# Editing a minibinder against a Rhizobium CopC domain-containing protein

The target is a CopC domain-containing protein from Rhizobium.

Target sequence: MNIAISSEMKTYVARILVAGTGIVGLAAPAWAHAHLKTSMPMTGSTVQASPTRISMDFTEGLELAFSGVSITDNRGAPVSLSEPVLGAPDDTELSAAFIKPLMPGRYSVAWHALSKDGHKTEGKYDFSVAP

Starting binder: DLLEDFRNWNFSPETRERLRRYLERMRRESPPDSKRAAIAEIMLELLEGKGVQRYSEASRRRLARKFLEYMEREEREERAQ

Modelled complex:
Amino acid sequence: MNIAISSEMKTYVARILVAGTGIVGLAAPAWAHAHLKTSMPMTGSTVQASPTRISMDFTEGLELAFSGVSITDNRGAPVSLSEPVLGAPDDTELSAAFIKPLMPGRYSVAWHALSKDGHKTEGKYDFSVAP
Amino acid sequence: DLLEDFRNWNFSPETRERLRRYLERMRRESPPDSKRAAIAEIMLELLEGKGVQRYSEASRRRLARKFLEYMEREEREERAQ
Repeated sequence: MNIAISSEMKTYVARILVAGTGIVGLAAPAWAHAHLKTSMPMTGSTVQASPTRISMDFTEGLELAFSGVSITDNRGAPVSLSEPVLGAPDDTELSAAFIKPLMPGRYSVAWHALSKDGHKTEGKYDFSVAP
Repeated sequence: DLLEDFRNWNFSPETRERLRRYLERMRRESPPDSKRAAIAEIMLELLEGKGVQRYSEASRRRLARKFLEYMEREEREERAQ
């Protein structure tokens, strides 16, 4: 019973070992990891008025139940958001509404995502609201 | 009742241990980098109280329901083979 399993296991292990041995004979698979492409507010930006929603566009479609976003203000206090939703195209947009208007200041956004292909990713970025 | 415990995210010690063993087996038996392994890891983190702040109560209920649906679908597909 180990021959067919061993063949698949050898392929899987070879991909891992290539990264560990420095041999780069196999192209890394084109990735199904969800990476942040764009956001509104944009990463690192200063917006002139309190946004009503935060939205993030990813390179891959997400599993909503296992994905999310949290925001803290410059004091580390949590910012209230609606439950997140996915949007077009193909569930690549994650968004939520701000429950209350944002005061001027810097905000930290932390996101976590599970792509439909099953890969976990996470990231952080900031934006600011002008006085 | 397991469904009720999931809805409230409140498990008896016995139910918590059964679920932990199931999820640990699920993670161990799944290929690394698979969706199945990732889901098991997320559920274990939540069961242990790690990362629970990432999810509202409503989101945890939705997550639990989705997890159970995923497991039921996997079981049906295995039996159909």

All structures and binding outcomes here are computed predictions, and none is an experimental measurement.

## Helices 3 and 4 at target F66 and E83

Round 1 makes the binder edit L63W, which ranks worse than the starting design, our first baseline. L63, in helix 4, rests against the target's F66. With tryptophan there, the model cannot place the binder reliably. The bulky indole may not fit beside the phenylalanine ring.

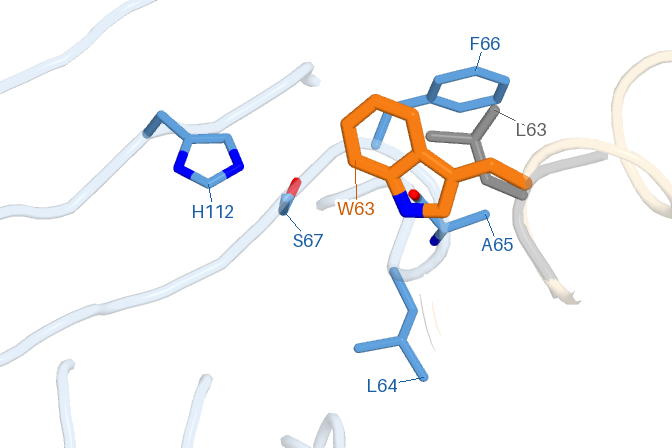
L63W overlaid on the earlier pose near target A65, F66 and S67, with the old side chain gray, the new one orange and target residues blue. Dashes in these pictures mark polar contacts in a single prediction; the text follows the consensus of the predictions, so the two can differ.

Round 2 tries I39L and ranks far worse. I39 meets the same target F66 from helix 3, and the leucine variant has no dependable docking position. Both side chains are hydrophobic and equal in size, but they branch at different carbons, so shape probably matters here.

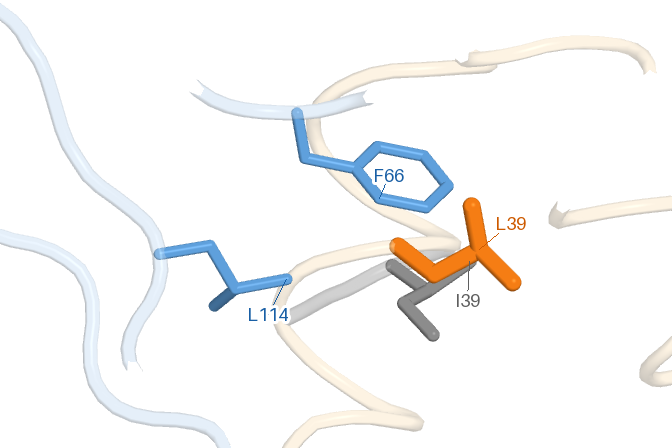
I39L overlaid on the earlier pose beside target F66 and L114.

In round 3, R62P ranks worse. R62, in helix 4, forms a salt bridge with target E83, whereas the proline variant's placement is uncertain. Proline removes the positive charge and also lacks the backbone NH that a helix uses for hydrogen bonding. Either could be responsible.

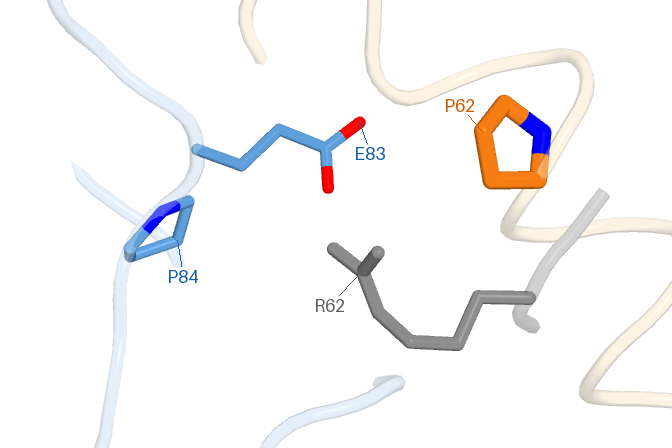
R62P near target E83 and P84.

Round 4 combines L63A+E78A, ranks better and becomes the baseline. The binder repositions, and A63 still reaches target F66 despite its small size. Farther along helix 4, E78 had no lasting contact, while A78 only grazes target R15. Taken with round 1, this suggests that position 63 prefers a small side chain, though the two edits cannot be credited separately.

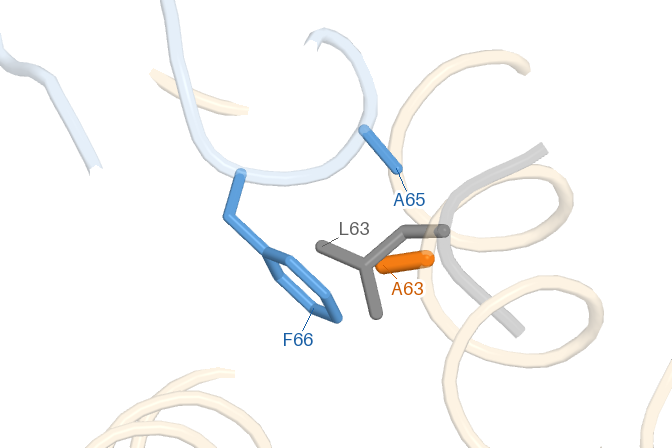
L63A beside target A65 and F66, with the old binder overlaid on the new pose.

## Helix 2, the loops and the target's E63 region

Round 5, E14P, ranks about the same, and the baseline stays. The binder's placement changes, but neither glutamate nor proline at this helix 2 position maintains contact with the target. A position outside the interface can evidently tolerate even a drastic substitution.

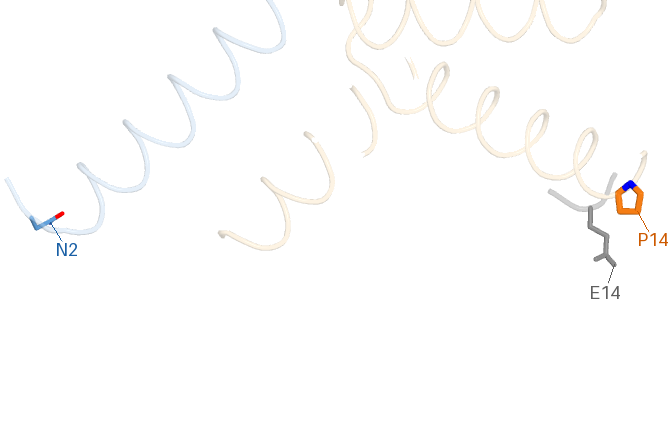
E14P with target N2.

Round 6 brings K35Y+R62E, which ranks far worse. In the baseline, K35 of helix 3 lies against target E63 and G118, forms a salt bridge with E63 and hydrogen-bonds to the backbone of K116. Binder R62 pairs with target E83. The variant cannot be docked with confidence. Tyrosine cannot form lysine's salt bridge, and glutamate at 62 would face a like charge, so both edits are plausible causes.

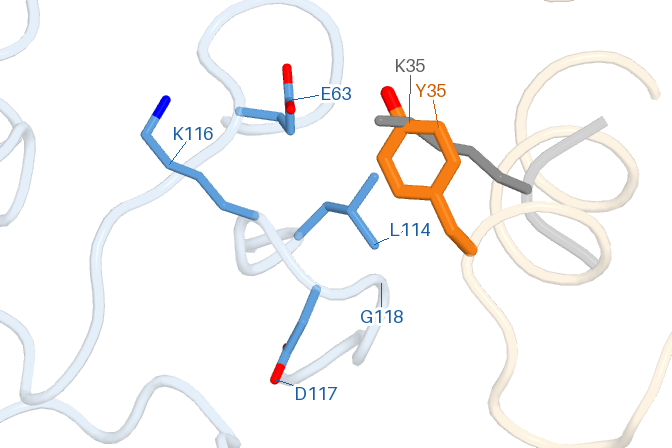
K35Y near target E63, K116 and G118.

With V52L in round 7, the design ranks better and becomes the new baseline. Neither valine nor leucine at this loop position touches the target consistently, so the contacts do not explain the gain.

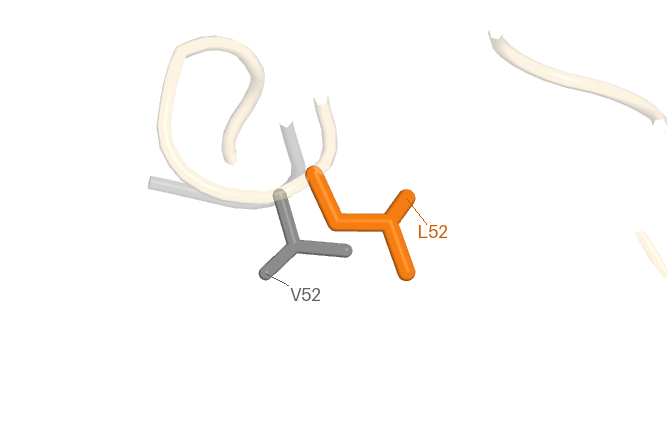
V52L, with no target residue close enough to be drawn.

Round 8 tests S34E+E45D, and the ranking is essentially unchanged. Loop residue S34 only brushed target G118, while E34 lies against target H119 and hydrogen-bonds to it in an altered pose. In helix 3, shortening E45 to aspartate gives up a faint contact with target K120. The changes may cancel, or both may matter little. Neither is kept.

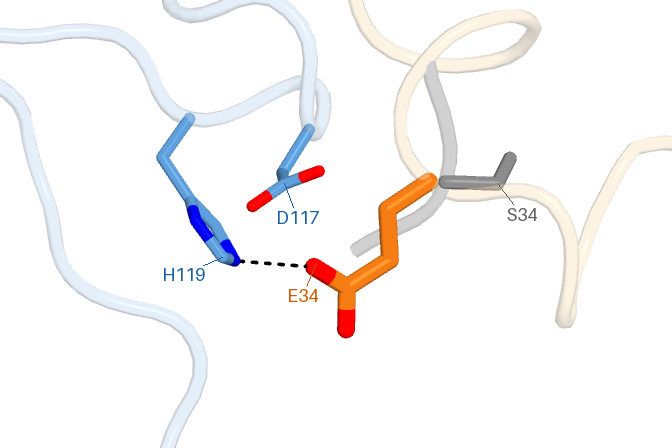
S34E near target D117 and H119, with the old binder overlaid on the new pose.

## Helix 3 at target E63, K120 and F66

Round 9 makes the single edit K35A and ranks far worse. A methyl group can supply neither the salt bridge to target E63 nor the hydrogen bond to the K116 backbone, and the model finds no reliable arrangement for the complex. Because nothing else changes, this round shows that the prediction depends on the lysine, probably through its reach and charged tip.

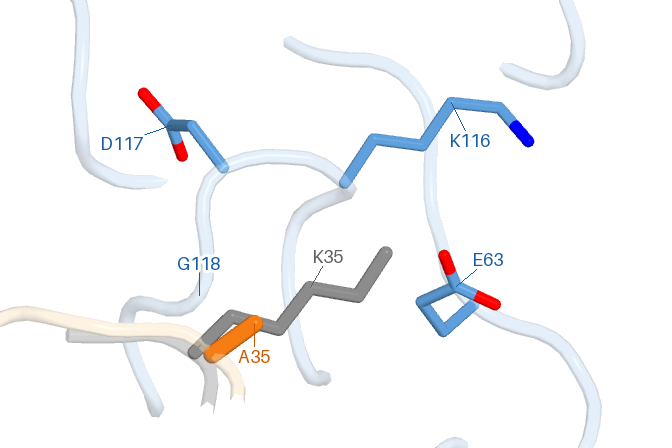
K35A overlaid on the earlier pose near target E63, K116 and G118.

In round 10, K35E+E41R also ranks far worse. The baseline pairs binder K35 with target E63 and binder E41 with target K120. Reversing both helix 3 charges would turn each attraction into a repulsion, and the docking becomes uncertain. Since losing K35 alone is so costly, we learn little about position 41.

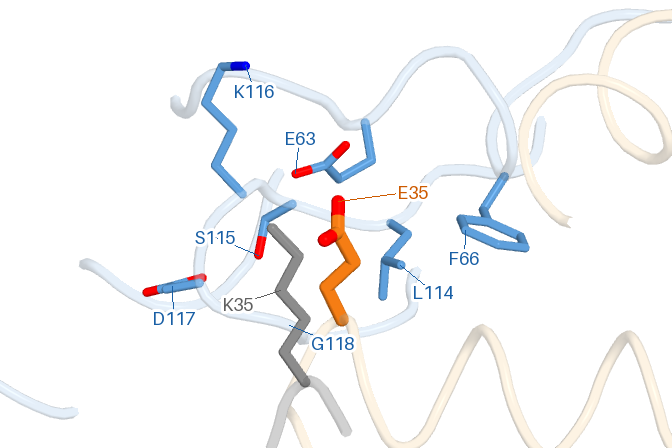
K35E overlaid on the earlier pose near target E63, K116 and D117.

Round 11 pairs I39Y+A63L and ranks far worse. I39 and A63 both touch target F66, and enlarging them leaves no trustworthy pose. Crowding around the ring is a reasonable inference. Leucine at 63 was compatible with docking in the starting design, which casts more suspicion on the tyrosine, but this round does not separate them.

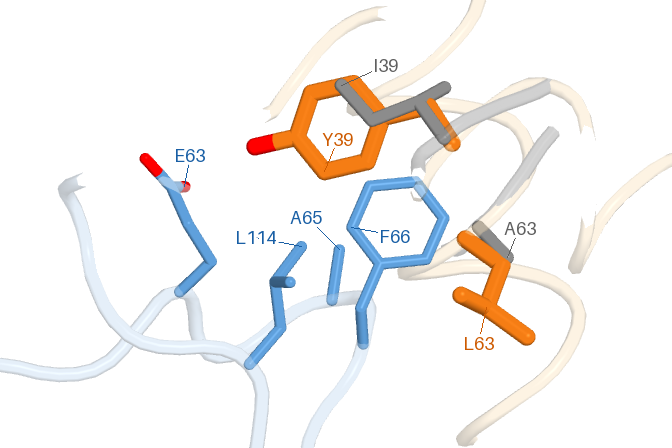
I39Y+A63L overlaid on the earlier pose around target A65, F66 and L114.

## Helices 3 and 4, the loops and the target's strands

Round 12 introduces A38T+Q53V, ranks far better and takes over as the baseline. In helix 3, A38 only skimmed target L114, G118 and K120. T38 sits against L114 and K120 and hydrogen-bonds to the G118 backbone, a good use of a side chain with both a methyl and a hydroxyl. In the loop, Q53 had no persistent partner, whereas V53 nestles against target strand residues G68, V69, W111 and H112. A compact nonpolar group seems to suit that surface.

The binder also resettles. Its L52 now meets target A110 and E122, and its E45 forms a salt bridge with target K120. In exchange, binder R54 leaves target H112 and E122, and K35 loses its close packing with target E63 while keeping their salt bridge. The gain belongs to the pair of edits together.

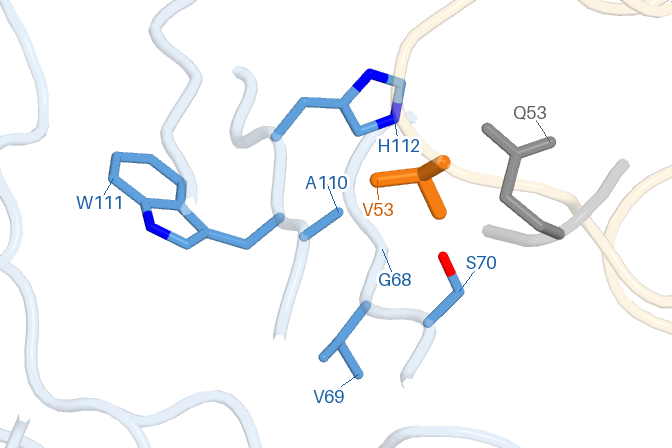
Q53V among target G68, V69, W111 and H112, with the old binder overlaid on the new pose.

Round 13, D33N+T38V, ranks worse. Loop position 33 stays marginal: aspartate grazes target H119, and asparagine grazes G118 and H119. V38 retains threonine's contacts with target L114 and K120 but has no hydroxyl to offer the G118 backbone. Valine and threonine are nearly the same shape, so the missing hydrogen bond is a likely cause, although D33N may contribute.

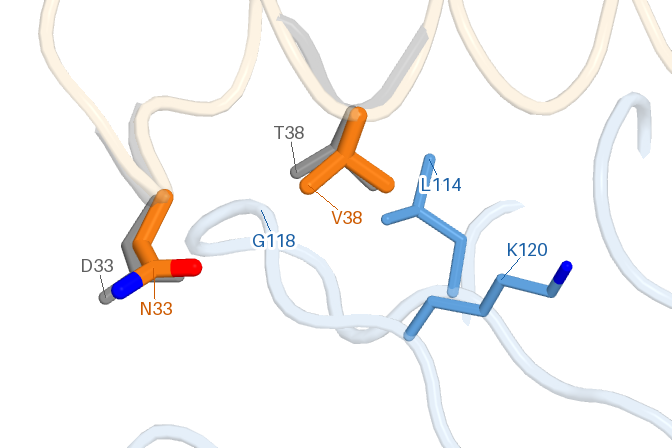
T38V from D33N+T38V near target L114, G118 and K120, with the old binder overlaid on the new pose.

For round 14 the edits are K35E+S59L, and the result ranks far worse. Glutamate at 35 would again face the acidic target E63, while leucine cannot replace the hydrogen bond from S59, in helix 4, to target E83. No convincing docked structure emerges. The loss of K35 could be enough to explain this, leaving the cost of S59L unknown.

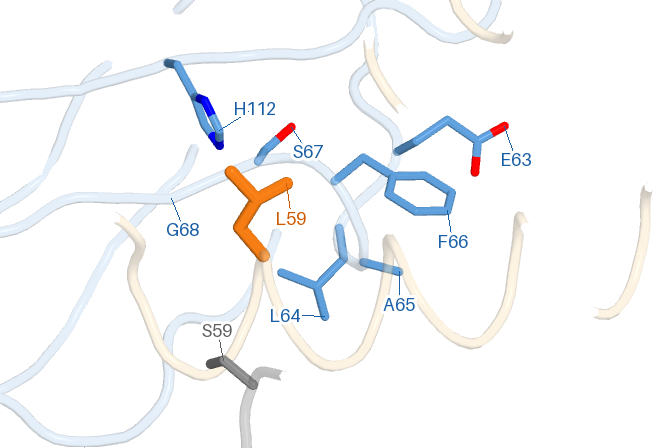
S59L overlaid on the earlier pose near target A65, F66 and S67.

## The loop before helix 4 and its neighbors

Round 15 applies V53G+S59A and ranks worse. Glycine gives up valine's contacts with target G68, V69, W111 and H112. A59 loses the hydrogen bond to target E83 and merely brushes A65. As the binder moves, its L52 leaves target A110, E122 and G123, while its R54 returns to H112 and E122 and its K35 lies against E63 again. This partly reverses round 12, suggesting that V53 helps hold the loop on the strands, though S59A may share the blame.

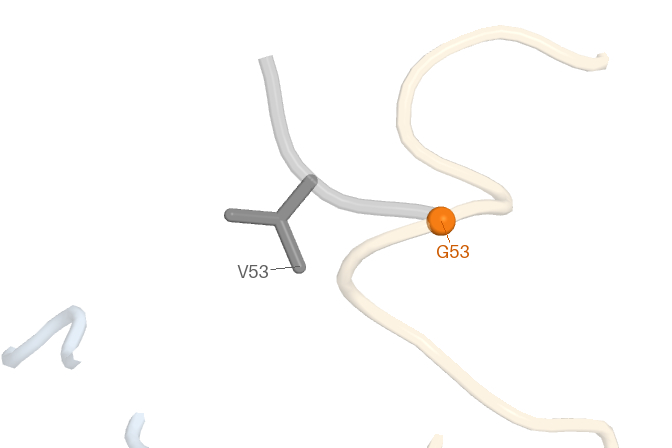
V53G with the old binder overlaid on the new pose and no target residue close enough to be drawn.

In round 16, R54F+K66M ranks far worse. Loop residue R54 had only a glancing contact with target S70, and F54 presses more closely against it. In helix 4, K66 touched target A65 and F66, but M66 keeps only A65. The pose changes too, separating binder T38 from target K120 and binder L52 from target A110 and E122. One closer contact apparently cannot repay losses spread across the interface.

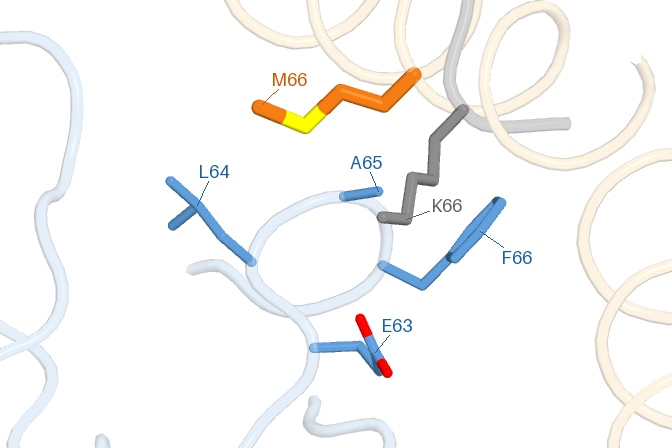
K66M near target E63, A65 and F66.

Round 17 tries V53A+Y55K, which ranks far worse. In the baseline loop, V53 covers the target's strands, while Y55 lies against target H112 and hydrogen-bonds to both H112 and the S67 backbone. The variant's position cannot be predicted reliably. Alanine offers less nonpolar surface, and flexible lysine is a poor stand-in for a flat ring with a hydroxyl. Both losses may contribute.

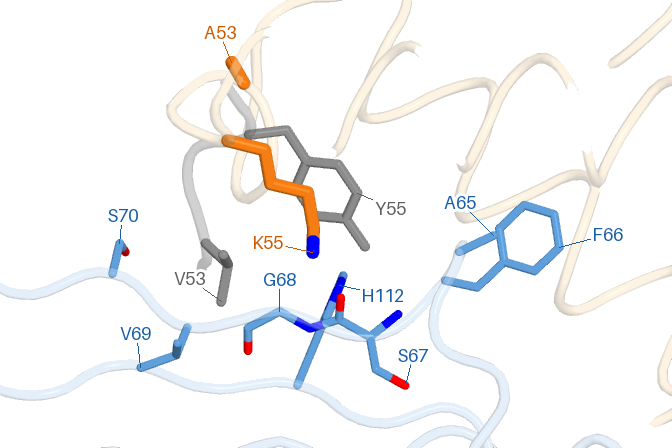
V53A+Y55K overlaid on the earlier pose near target S67, G68, V69 and H112.

## The whole interface

The best design is the round 12 baseline, carrying A38T+V52L+Q53V+L63A+E78A. It ranks far better than the start, and its interface is predicted with confidence.

Final binder: DLLEDFRNWNFSPETRERLRRYLERMRRESPPDSKRATIAEIMLELLEGKGLVRYSEASRRRAARKFLEYMEREEREARAQ

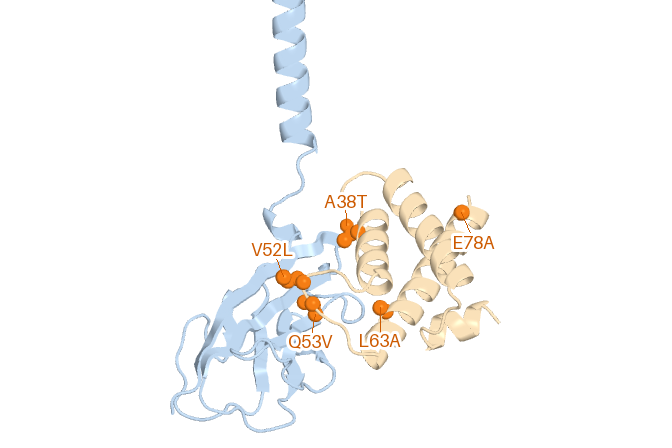
The final complex, with the target pale blue, the binder pale orange and side chains that differ from the start as orange spheres.

The predictions favor a binder that surrounds target F66 with closely fitted nonpolar groups: I39, I42, M43, A63 and the hydrocarbon stem of K66. Single edits support isoleucine at 39 and argue against tryptophan at 63. They also support lysine at 35, where it reaches target E63 and the K116 backbone.

On the target's strands, the favored binder has a small hydroxyl-bearing residue at 38 for the G118 backbone, leucine at 52 over A110 and E122, valine at 53 against G68, V69, W111 and H112, and tyrosine at 55 for H112 and S67. Binder S56, S59 and R62 offer hydrogen bonds and positive charge to target E83, while binder E45 complements target K120. Most of these preferences rest on paired edits or modelled contacts, so they are less certain.

For predicted binding, avoid replacing K35, crowding target F66, putting proline at 62, placing like charges opposite target E63 or E83, or stripping the loop of its side chains at 53 and 55.